A binder for this site on the archaeal UPF0201 protein Mpt1_c12220 faces a mixed surface. Greasy side chains lie beside acidic ones along helices and loops, and covering the first kind risks stripping water from the second. The binder here is a nanobody, which carries three variable loops, CDR1 to CDR3.

Target sequence: MVSVQITCPVYPSEDPEKVKDAILNIFPGASLETDDRWIRGEADTDKFYKLIRKQKILDSTRSMMFKGARGGRITLHLNKQVAVVGKISFTEPRTILGTITVTIECDDPEVLIDSIAPRTVDGEEV

Starting nanobody: DVQLVESGGGLVQPGGSLRLSCAASESGSFKLMAAWYRQGPGEQRELVAVIRVADTTKYADSVKGRFTISRDNAKNMVYLLMSNLRPEDTAVYYCNRLRRDPWGQGTQVTVSS

Here is the predicted structure of the unmutated complex.
């Protein structure tokens, strides 16, 4: 079973619709609700999967997914500003404007990580 | 533990074809990933083919263009269609999700004139 949850704070200096659009650039099928100072919803990994290949960041994505894995949960933090332009950049969990936090729950994180972000040799997936 | 049962192996002449099948005991076993490995005498298991999310596939250089991995998630099955077989393809073939226990018994493929 694989479940993808999105959470992202919206600060007073930010436009909630612009933050929502940034999330949808990475997770276009996401079912998002805006609540006061937060955006929350469910998503899939379809576009995320394609973007990490287009950007050639499989190795760093793999590393961040393993780093964020605890039990049956993988937590990733994406840069909000970079997402505005439709790109993925991983960031620290504590930033001034918060992050797009992606929580993936699955039965076997090692299998999921290898499927989404497989190891590479000379820049090629193996 | 998931039980894996390979089948479809046999003796075939060079240039021949075989279709291997693998059944997993638990539903959804191959949804995220499935792979075929093979092991010749005195060798370690080597990756032959893998199918991942979005039906993305990769093949060992030695089999590229000759072998095709596929799966049927509704039947919880993974397949390996082997064409233009060569003597060096002789091995016991195993399915798995990753290179880890448990393994099935495998299915012997022997290519000999």
């Amino acid at each position: 079973m694989v479940s993808v949850q999105i959470t992202c704070p919206v600060y007073p200096s930010e436009d909630p619709e612009k933050v929502k659009d940034a999330i949808l650039n990475i997770f276009p099928g996401a079912s998002l609700e805006t609540d006061d100072r937060w955006i929350r919803g469910e998503a899939d990994t379809d576009k995320f999967y394609k973007l990490i290949r287009k950007q050639k960041i499989l190795d760093s994505t793999r590393s961040m997914m393993f780093k964020g894995a605890r039990g049956g949960r993988i937590t990733l933090h994406l840069n909000k500003q970079v997402a505005v332009v439709g790109k993925i950049s991983f960031t620290e969990p504590r930033t001034i404007l918060g992050t797009i936090t992606v929580t993936i729950e699955c039965d076997d994180p090692e299998v999921l990580i290898d499927s989404i972000a497989p190891r590479t040799v000379d820049g090629e997936e193996v | 533990d998931v039980q894996l049962v390979e089948s479809g192996g046999g003796l075939v002449q060079p240039g021949g074809s075989l279709r291997l099948s693998c059944a997993a005991s638990e539903s959804g076993s191959f949804k995220l990933m499935a792979a075929w490995y093979r092991q010749g005498p005195g060798e370690q298991r080597e990756l032959v083919a893998v199918i991942r999310v979005a039906d993305t596939t990769k093949y060992a250089d030695s089999v590229k263009g000759r072998f095709t991995i596929s799966r049927d998630n509704a039947k919880n099955m993974v397949y390996l269609l082997m064409s233009n077989l060569r003597p060096e393809d002789t091995a016991v073939y195993y399915c798995n999700r990753l290179r880890r226990d448990p393994w099935g018994q495998g299915t012997q493929v022997t290519v000999s004139s």

Every structure and binding effect described here is computed, not measured. Residues are numbered sequentially along each chain rather than by an antibody scheme. Each mutant is made from the best design so far and compared with it, and only improvements are carried forward.

## Mutant 1: V53I

Q: Is the V53I mutant predicted to be the better binder?

A: Yes, it is predicted better, and I53 is carried forward. In CDR2, the binder's V53 rests against target Y49 and S115, with backbone hydrogen bonds to both. Isoleucine gives up the bond to Y49, keeps the rest and also reaches target I116. Its extra carbon probably fills nonpolar space that valine leaves open.

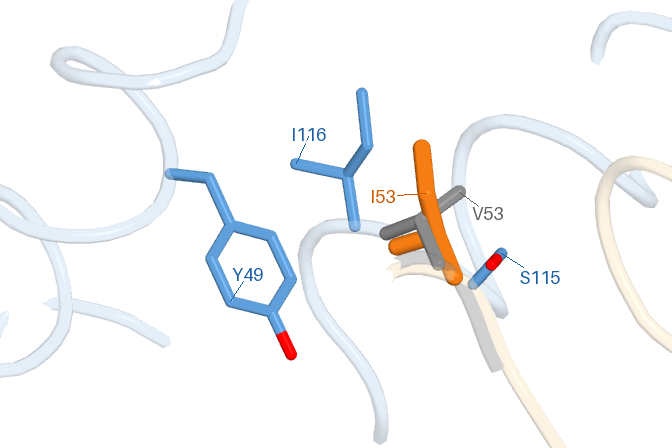
V53I beside target Y49, S115 and I116, with the old side chain gray, the new one orange and target residues blue. Throughout, dashed lines are the polar contacts of just the one model drawn; a bond that most other predictions lack is treated as absent in the text.

## Mutant 2: A54G

Q: Does A54G help or hurt?

A: It hurts predicted binding. The binder's A54, in CDR2, leans on target Y49, whereas glycine makes no lasting contact. Losing the methyl group against that ring is the likely cost.

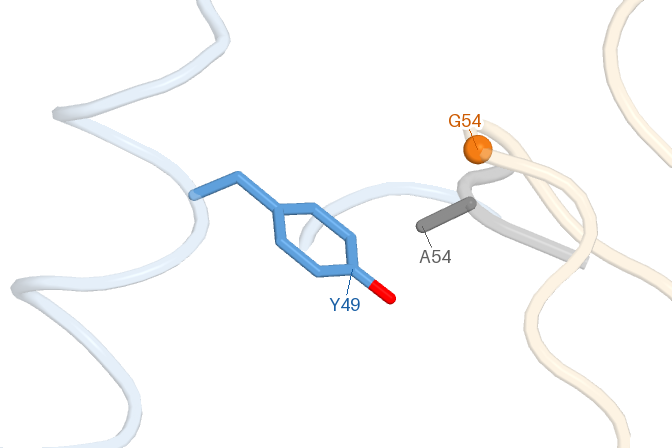
A54G beside target Y49.

## Mutant 3: L32F, R52G, R97Q

Q: What happens to binding with L32F, R52G and R97Q together?

A: It likely drops sharply, and no reliable bound structure emerges. Beforehand, the binder's L32 in CDR1 nestles against target V2, V111 and L112. Its R52 in CDR2 forms a salt bridge with target D114 and hydrogen bonds to the target backbone, while its R97 in CDR3 only grazes target D108 and V111. Glycine removes the whole arginine side chain, but the blame cannot be divided among these mutations.

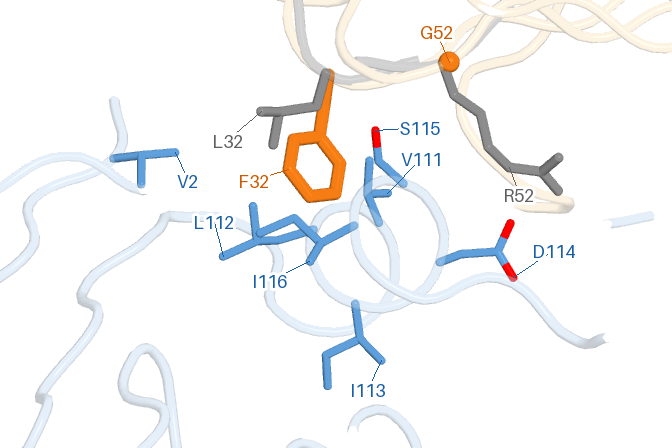
L32F and R52G laid onto the earlier design's pose, with target V2 and V111 through I116.

## Mutant 4: R52L, L98S, R100N

Q: Do R52L, L98S and R100N weaken or strengthen binding?

A: They greatly weaken predicted binding, leaving the nanobody without a convincing placement. In CDR3, the binder's L98 lies against target E110, V111 and D114, and its R100 pairs with target D108 and E110. Replacing both R100 and R52 withdraws positive charge from an acidic surface, a plausible cause that this combination cannot isolate.

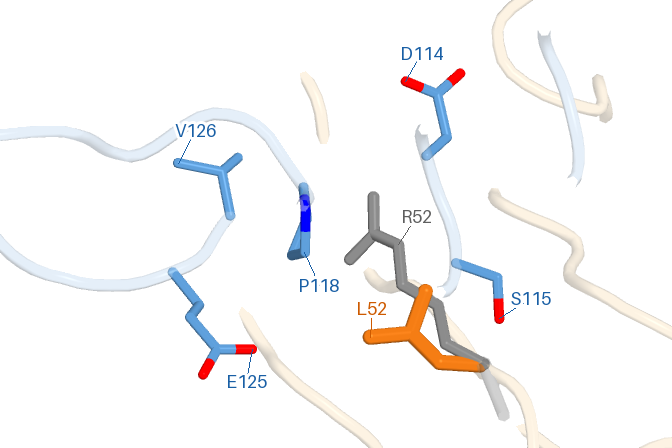
R52L with target D114, S115, P118, E125 and V126.

## Mutant 5: A54G, K58N, L98S

Q: Is the mutant with A54G, K58N and L98S predicted to bind better?

A: Yes, it is predicted better, and all three mutations are carried forward. The binder's S98 trades leucine's broad nonpolar contact for a hydrogen bond to target D114. In CDR2, G54 loses touch with target Y49, and N58 only brushes target E125, against which the lysine rested.

Nearby, the binder's R52 switches its salt bridge from target D114 to E125, loses its bond to the target V126 backbone and comes close to the like-charged target R53. Binder L32 gains contact with target D108, while binder I53 stops pressing on target S115. A hydroxyl may suit the acidic D114 better than leucine does, but no single mutation can take the credit, and A54G alone is unfavorable.

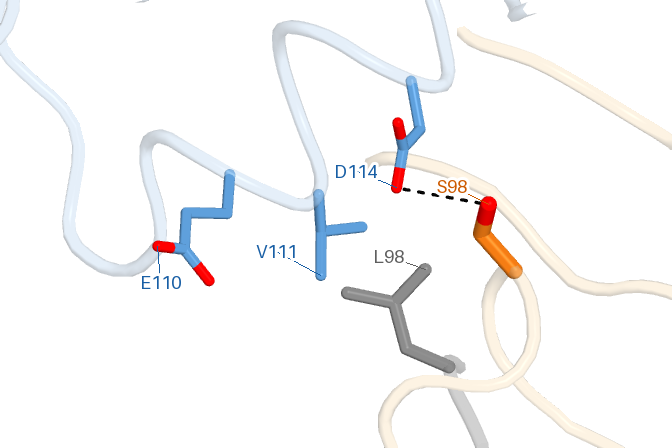
L98S with target E110, V111 and D114.

## Mutant 6: M33I

Q: Does M33I help or hurt?

A: It hurts, according to the prediction. The binder's M33, in CDR1, stretches across target V111, D114 and S115, but isoleucine reaches only S115. Binder L32 also loses contact with target D108, and binder R97 with target V111. A shorter, branched side chain seems unable to follow the helix as flexible methionine does.

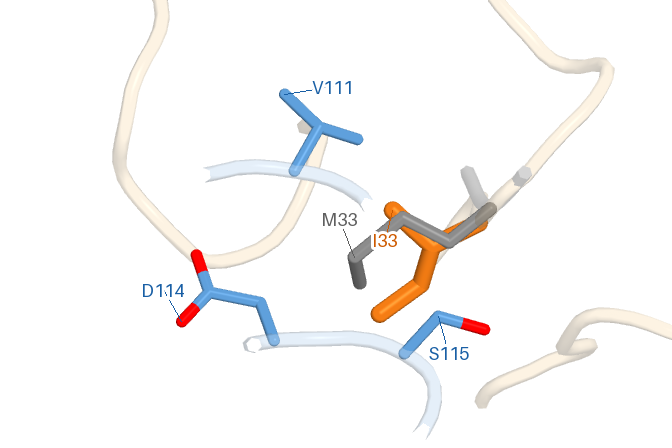
M33I with target V111, D114 and S115.

## Mutant 7: R52S

Q: What happens to binding in the R52S mutant?

A: It likely falls steeply, and the modelled complex becomes unreliable. The binder's R52 hydrogen bonds to the backbone of target D114, lies against P118 and pairs with E125. Serine has neither the reach nor the charge for this. As a lone mutation, it suggests that the arginine is worth far more than any repulsion from target R53.

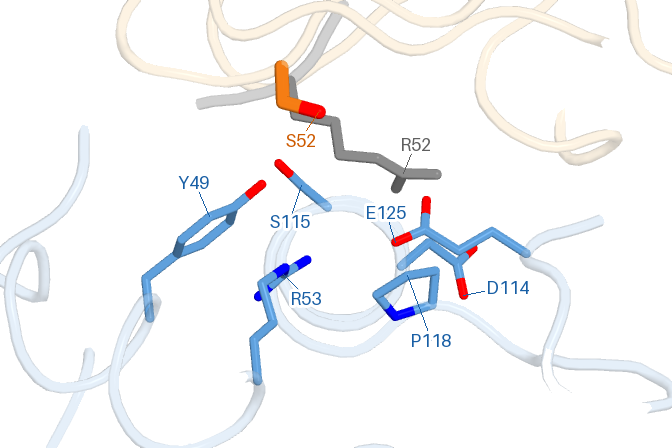
R52S laid onto the earlier design's pose, with target R53, D114, P118 and E125.

## Mutant 8: R97K

Q: Does R97K weaken or strengthen binding to the target?

A: It is predicted to weaken it. In the best design so far, the binder's R97 forms a salt bridge with target D108 and rests on V111. Lysine loses the bridge and merely skims V111. Binder S98 also lets go of target D114, and binder L32 of target D108, although binder I53 settles back against target S115. Charge alone appears insufficient, so arginine's length and broad tip probably matter.

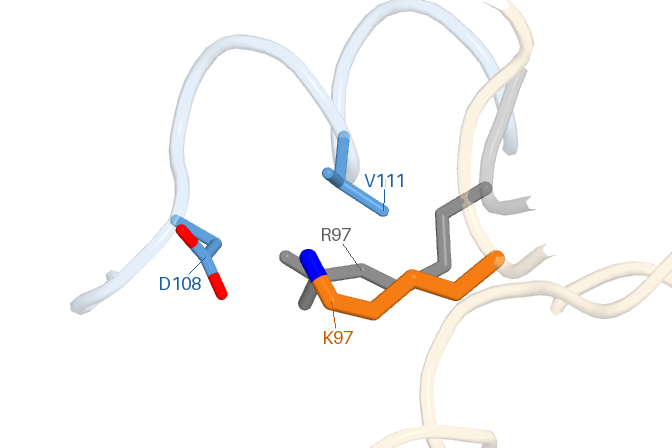
R97K with target D108 and V111.

## Mutant 9: L32M, I53E, S98R

Q: Are L32M, I53E and S98R predicted to make a better binder?

A: No, the mutant is predicted far worse and has no trustworthy bound arrangement. Glutamate brings a charge to binder position 53, whose backbone bonds to target S115 in largely nonpolar surroundings. Arginine replaces the small binder serine that bonds to target D114. Buried charge or crowding could explain the loss, though neither is tested separately from L32M.

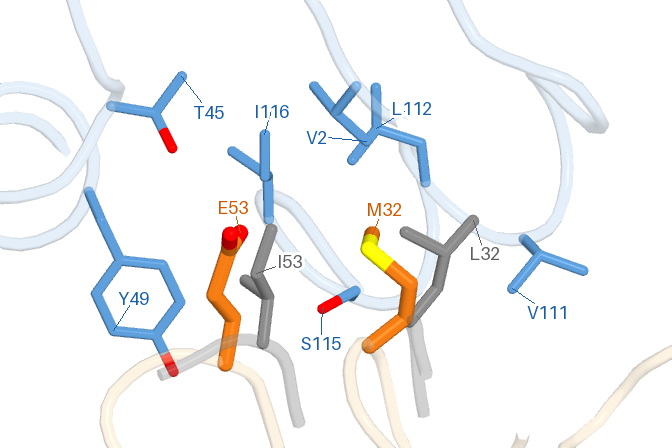
L32M and I53E with target V2, Y49, V111, L112, S115 and I116.

## Mutant 10: L32F, N58A, R97N

Q: Do L32F, N58A and R97N help or hurt?

A: They hurt predicted binding badly, and the new contacts are too uncertain to read. The binder's N58 has little contact to lose, but its L32 sits against target D108, V111 and L112, and its R97 supplies a charged partner for D108. Losing that partner may contribute. The effect of phenylalanine itself remains unknown.

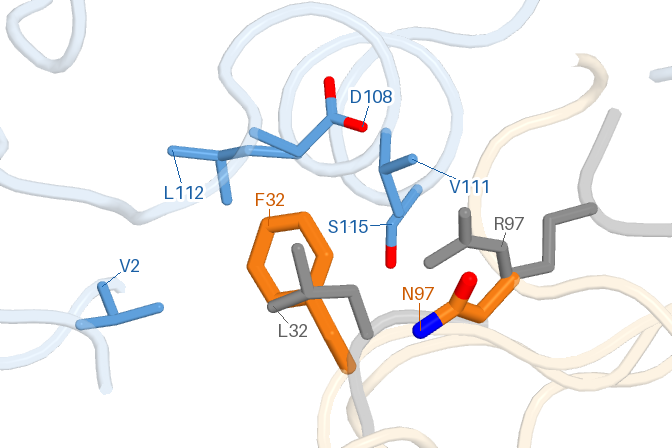
L32F and R97N with target V2, D108, V111, L112 and S115.

## Mutant 11: M33W

Q: What happens to binding in the M33W mutant?

A: It likely goes far down, with no dependable fit to the target. The rigid tryptophan ring is probably too bulky for the space where the binder's M33 meets target V111, D114 and S115. Taken with M33I, this suggests that the position needs a slender shape as well as a nonpolar character.

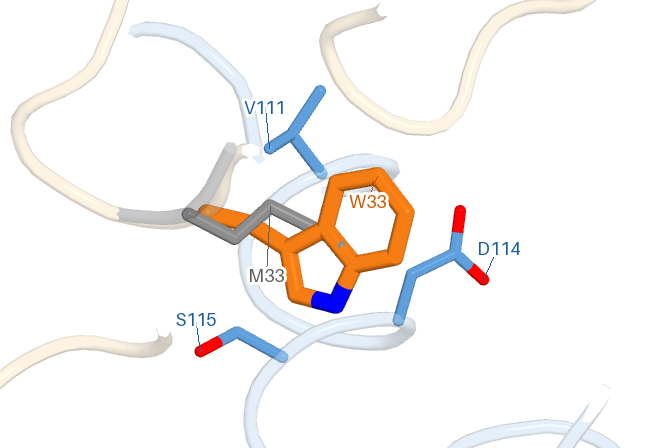
M33W laid onto the earlier design's pose, with target V111, D114 and S115.

## Mutant 12: L32Q, R52N, R100F

Q: Do L32Q, R52N and R100F weaken or strengthen binding?

A: They weaken computed binding severely, and no clear complex is predicted. The binder's R100, although near target R62, forms salt bridges with target E110 and D114 that phenylalanine cannot make. R52N removes the charge facing target E125, and L32Q puts an amide beside target V111 and L112. Each change is a plausible liability, and their effects cannot be separated.

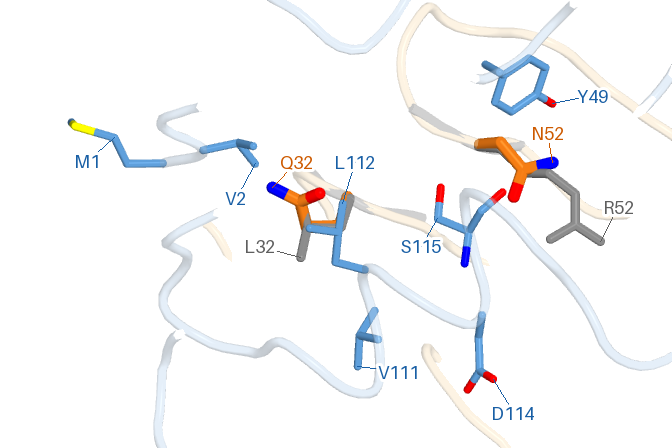
R52N and L32Q laid onto the earlier design's pose, with target V2, Y49, V111, L112, D114 and S115.

## Mutant 13: L32M, T56K, R97K

Q: Is the mutant with L32M, T56K and R97K predicted to be the better binder?

A: No, it is predicted far worse. The binder's M32 keeps leucine's contacts and adds target V2. In CDR2, K56 still touches target Y49 but exchanges threonine's hydrogen bond to it for a salt bridge with target D46. As with R97K alone, binder K97 loses the bridge to target D108, and binder S98 parts from target D114. The contacts do not fully explain why the drop is larger here.

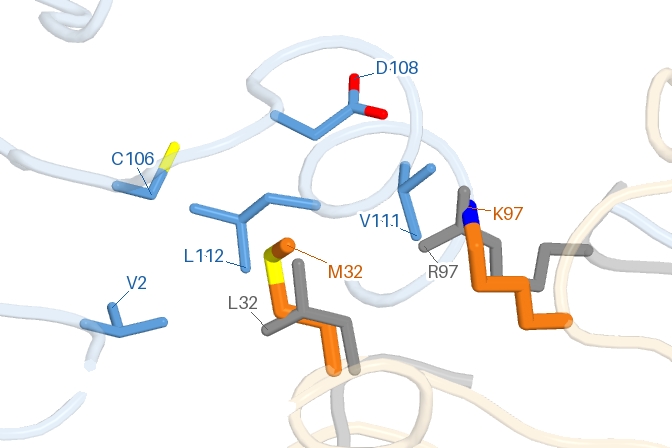
L32M and R97K with target V2, C106, D108, V111 and L112.

## Mutant 14: L32Y

Q: Does L32Y help or hurt?

A: It helps predicted binding, and Y32 is carried forward. Tyrosine retains the contacts with target D108, V111 and L112 and the backbone bond to S115. It also reaches target C106 and hydrogen bonds to D107. Binder K31 gains a salt bridge with that aspartate, and binder I53 regains target I116. Tyrosine seems to suit this boundary, with a ring for the greasy helix face and a hydroxyl for the acidic loop.

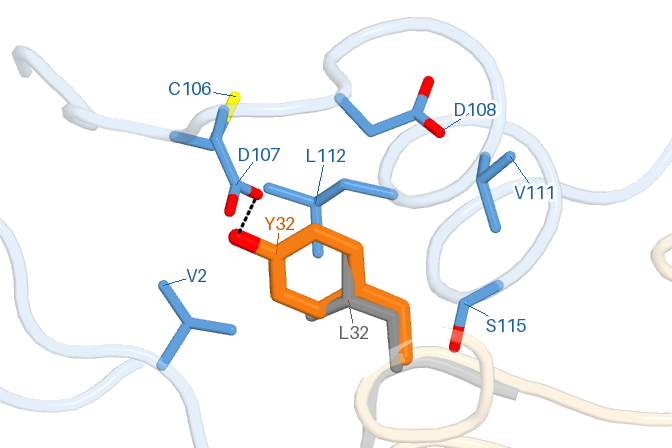
L32Y with target C106, D107, D108, V111, L112 and S115.

## Mutant 15: R52W

Q: What happens to binding in the R52W mutant?

A: It likely plunges, and the nanobody can no longer be placed with confidence. The binder's R52 now bonds to the backbone of target D114 and S115, lies along S115 and P118, and pairs with E125. Large tryptophan fails here as small serine does, which points to a need for arginine's charge and hydrogen bond donors.

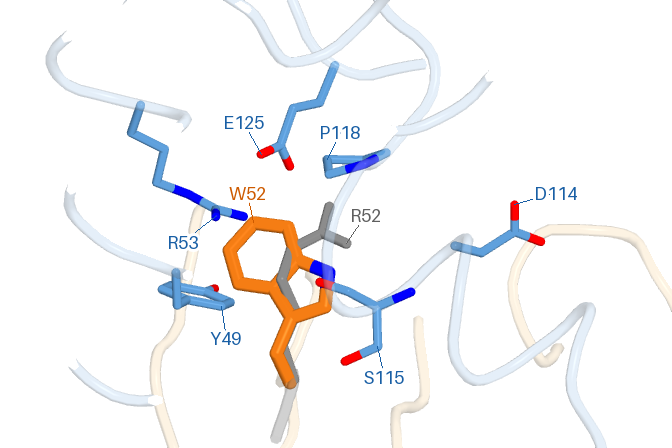
R52W laid onto the earlier design's pose, with target R53, D114, S115, P118 and E125.

## Mutant 16: Y32N

Q: Does Y32N weaken or strengthen binding to the target?

A: It is expected to weaken it greatly. The binder's N32 keeps only the contact with target L112 and the backbone bond to S115, losing C106, D107, D108 and V111. Binder I53 also leaves target I116, and binder T56 no longer presses on target Y49. A polar group apparently achieves little here without the ring's reach and surface.

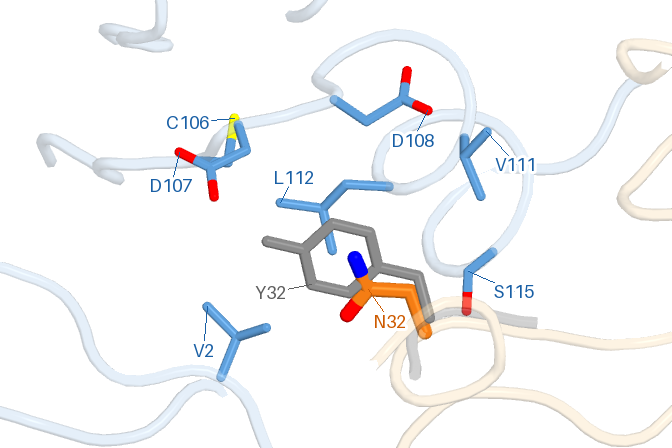
Y32N with target C106, D107, D108, V111, L112 and S115.

## What this target wants

The best design overall is mutant 14, which carries L32Y, V53I, A54G, K58N and L98S. It is predicted to bind far better than the starting nanobody, with moderate confidence in the modelled interface.

Final nanobody: DVQLVESGGGLVQPGGSLRLSCAASESGSFKYMAAWYRQGPGEQRELVAVIRIGDTTNYADSVKGRFTISRDNAKNMVYLLMSNLRPEDTAVYYCNRSRRDPWGQGTQVTVSS

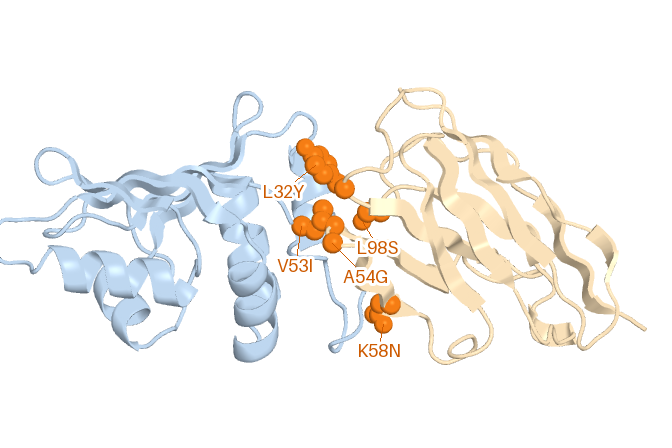
The whole final complex, with the target pale blue, the binder pale orange and side chains that differ from the start as orange spheres.

The predictions favor a binder that covers the target's nonpolar patch with well-fitted side chains. That means tyrosine at binder position 32, spanning target V111, L112 and the D107 loop, and flexible methionine at 33 along the helix. It also means isoleucine at 53, which in the final design sits among target M1, V2, Y49, L112 and I116.

For the surrounding acids, they favor arginine at binder position 52, for target E125 and the helix backbone, and at 97, for target D108. Binder R100 pairs with target E110 and D114, while binder S98, N58 and T56 hydrogen bond to target D114, E125 and Y49 respectively, though these positions are tested only in combinations.

The predictions disfavor replacing binder R52, exchanging R97 even for lysine, putting a branched or bulky side chain at 33, or shrinking 32 to a short polar residue.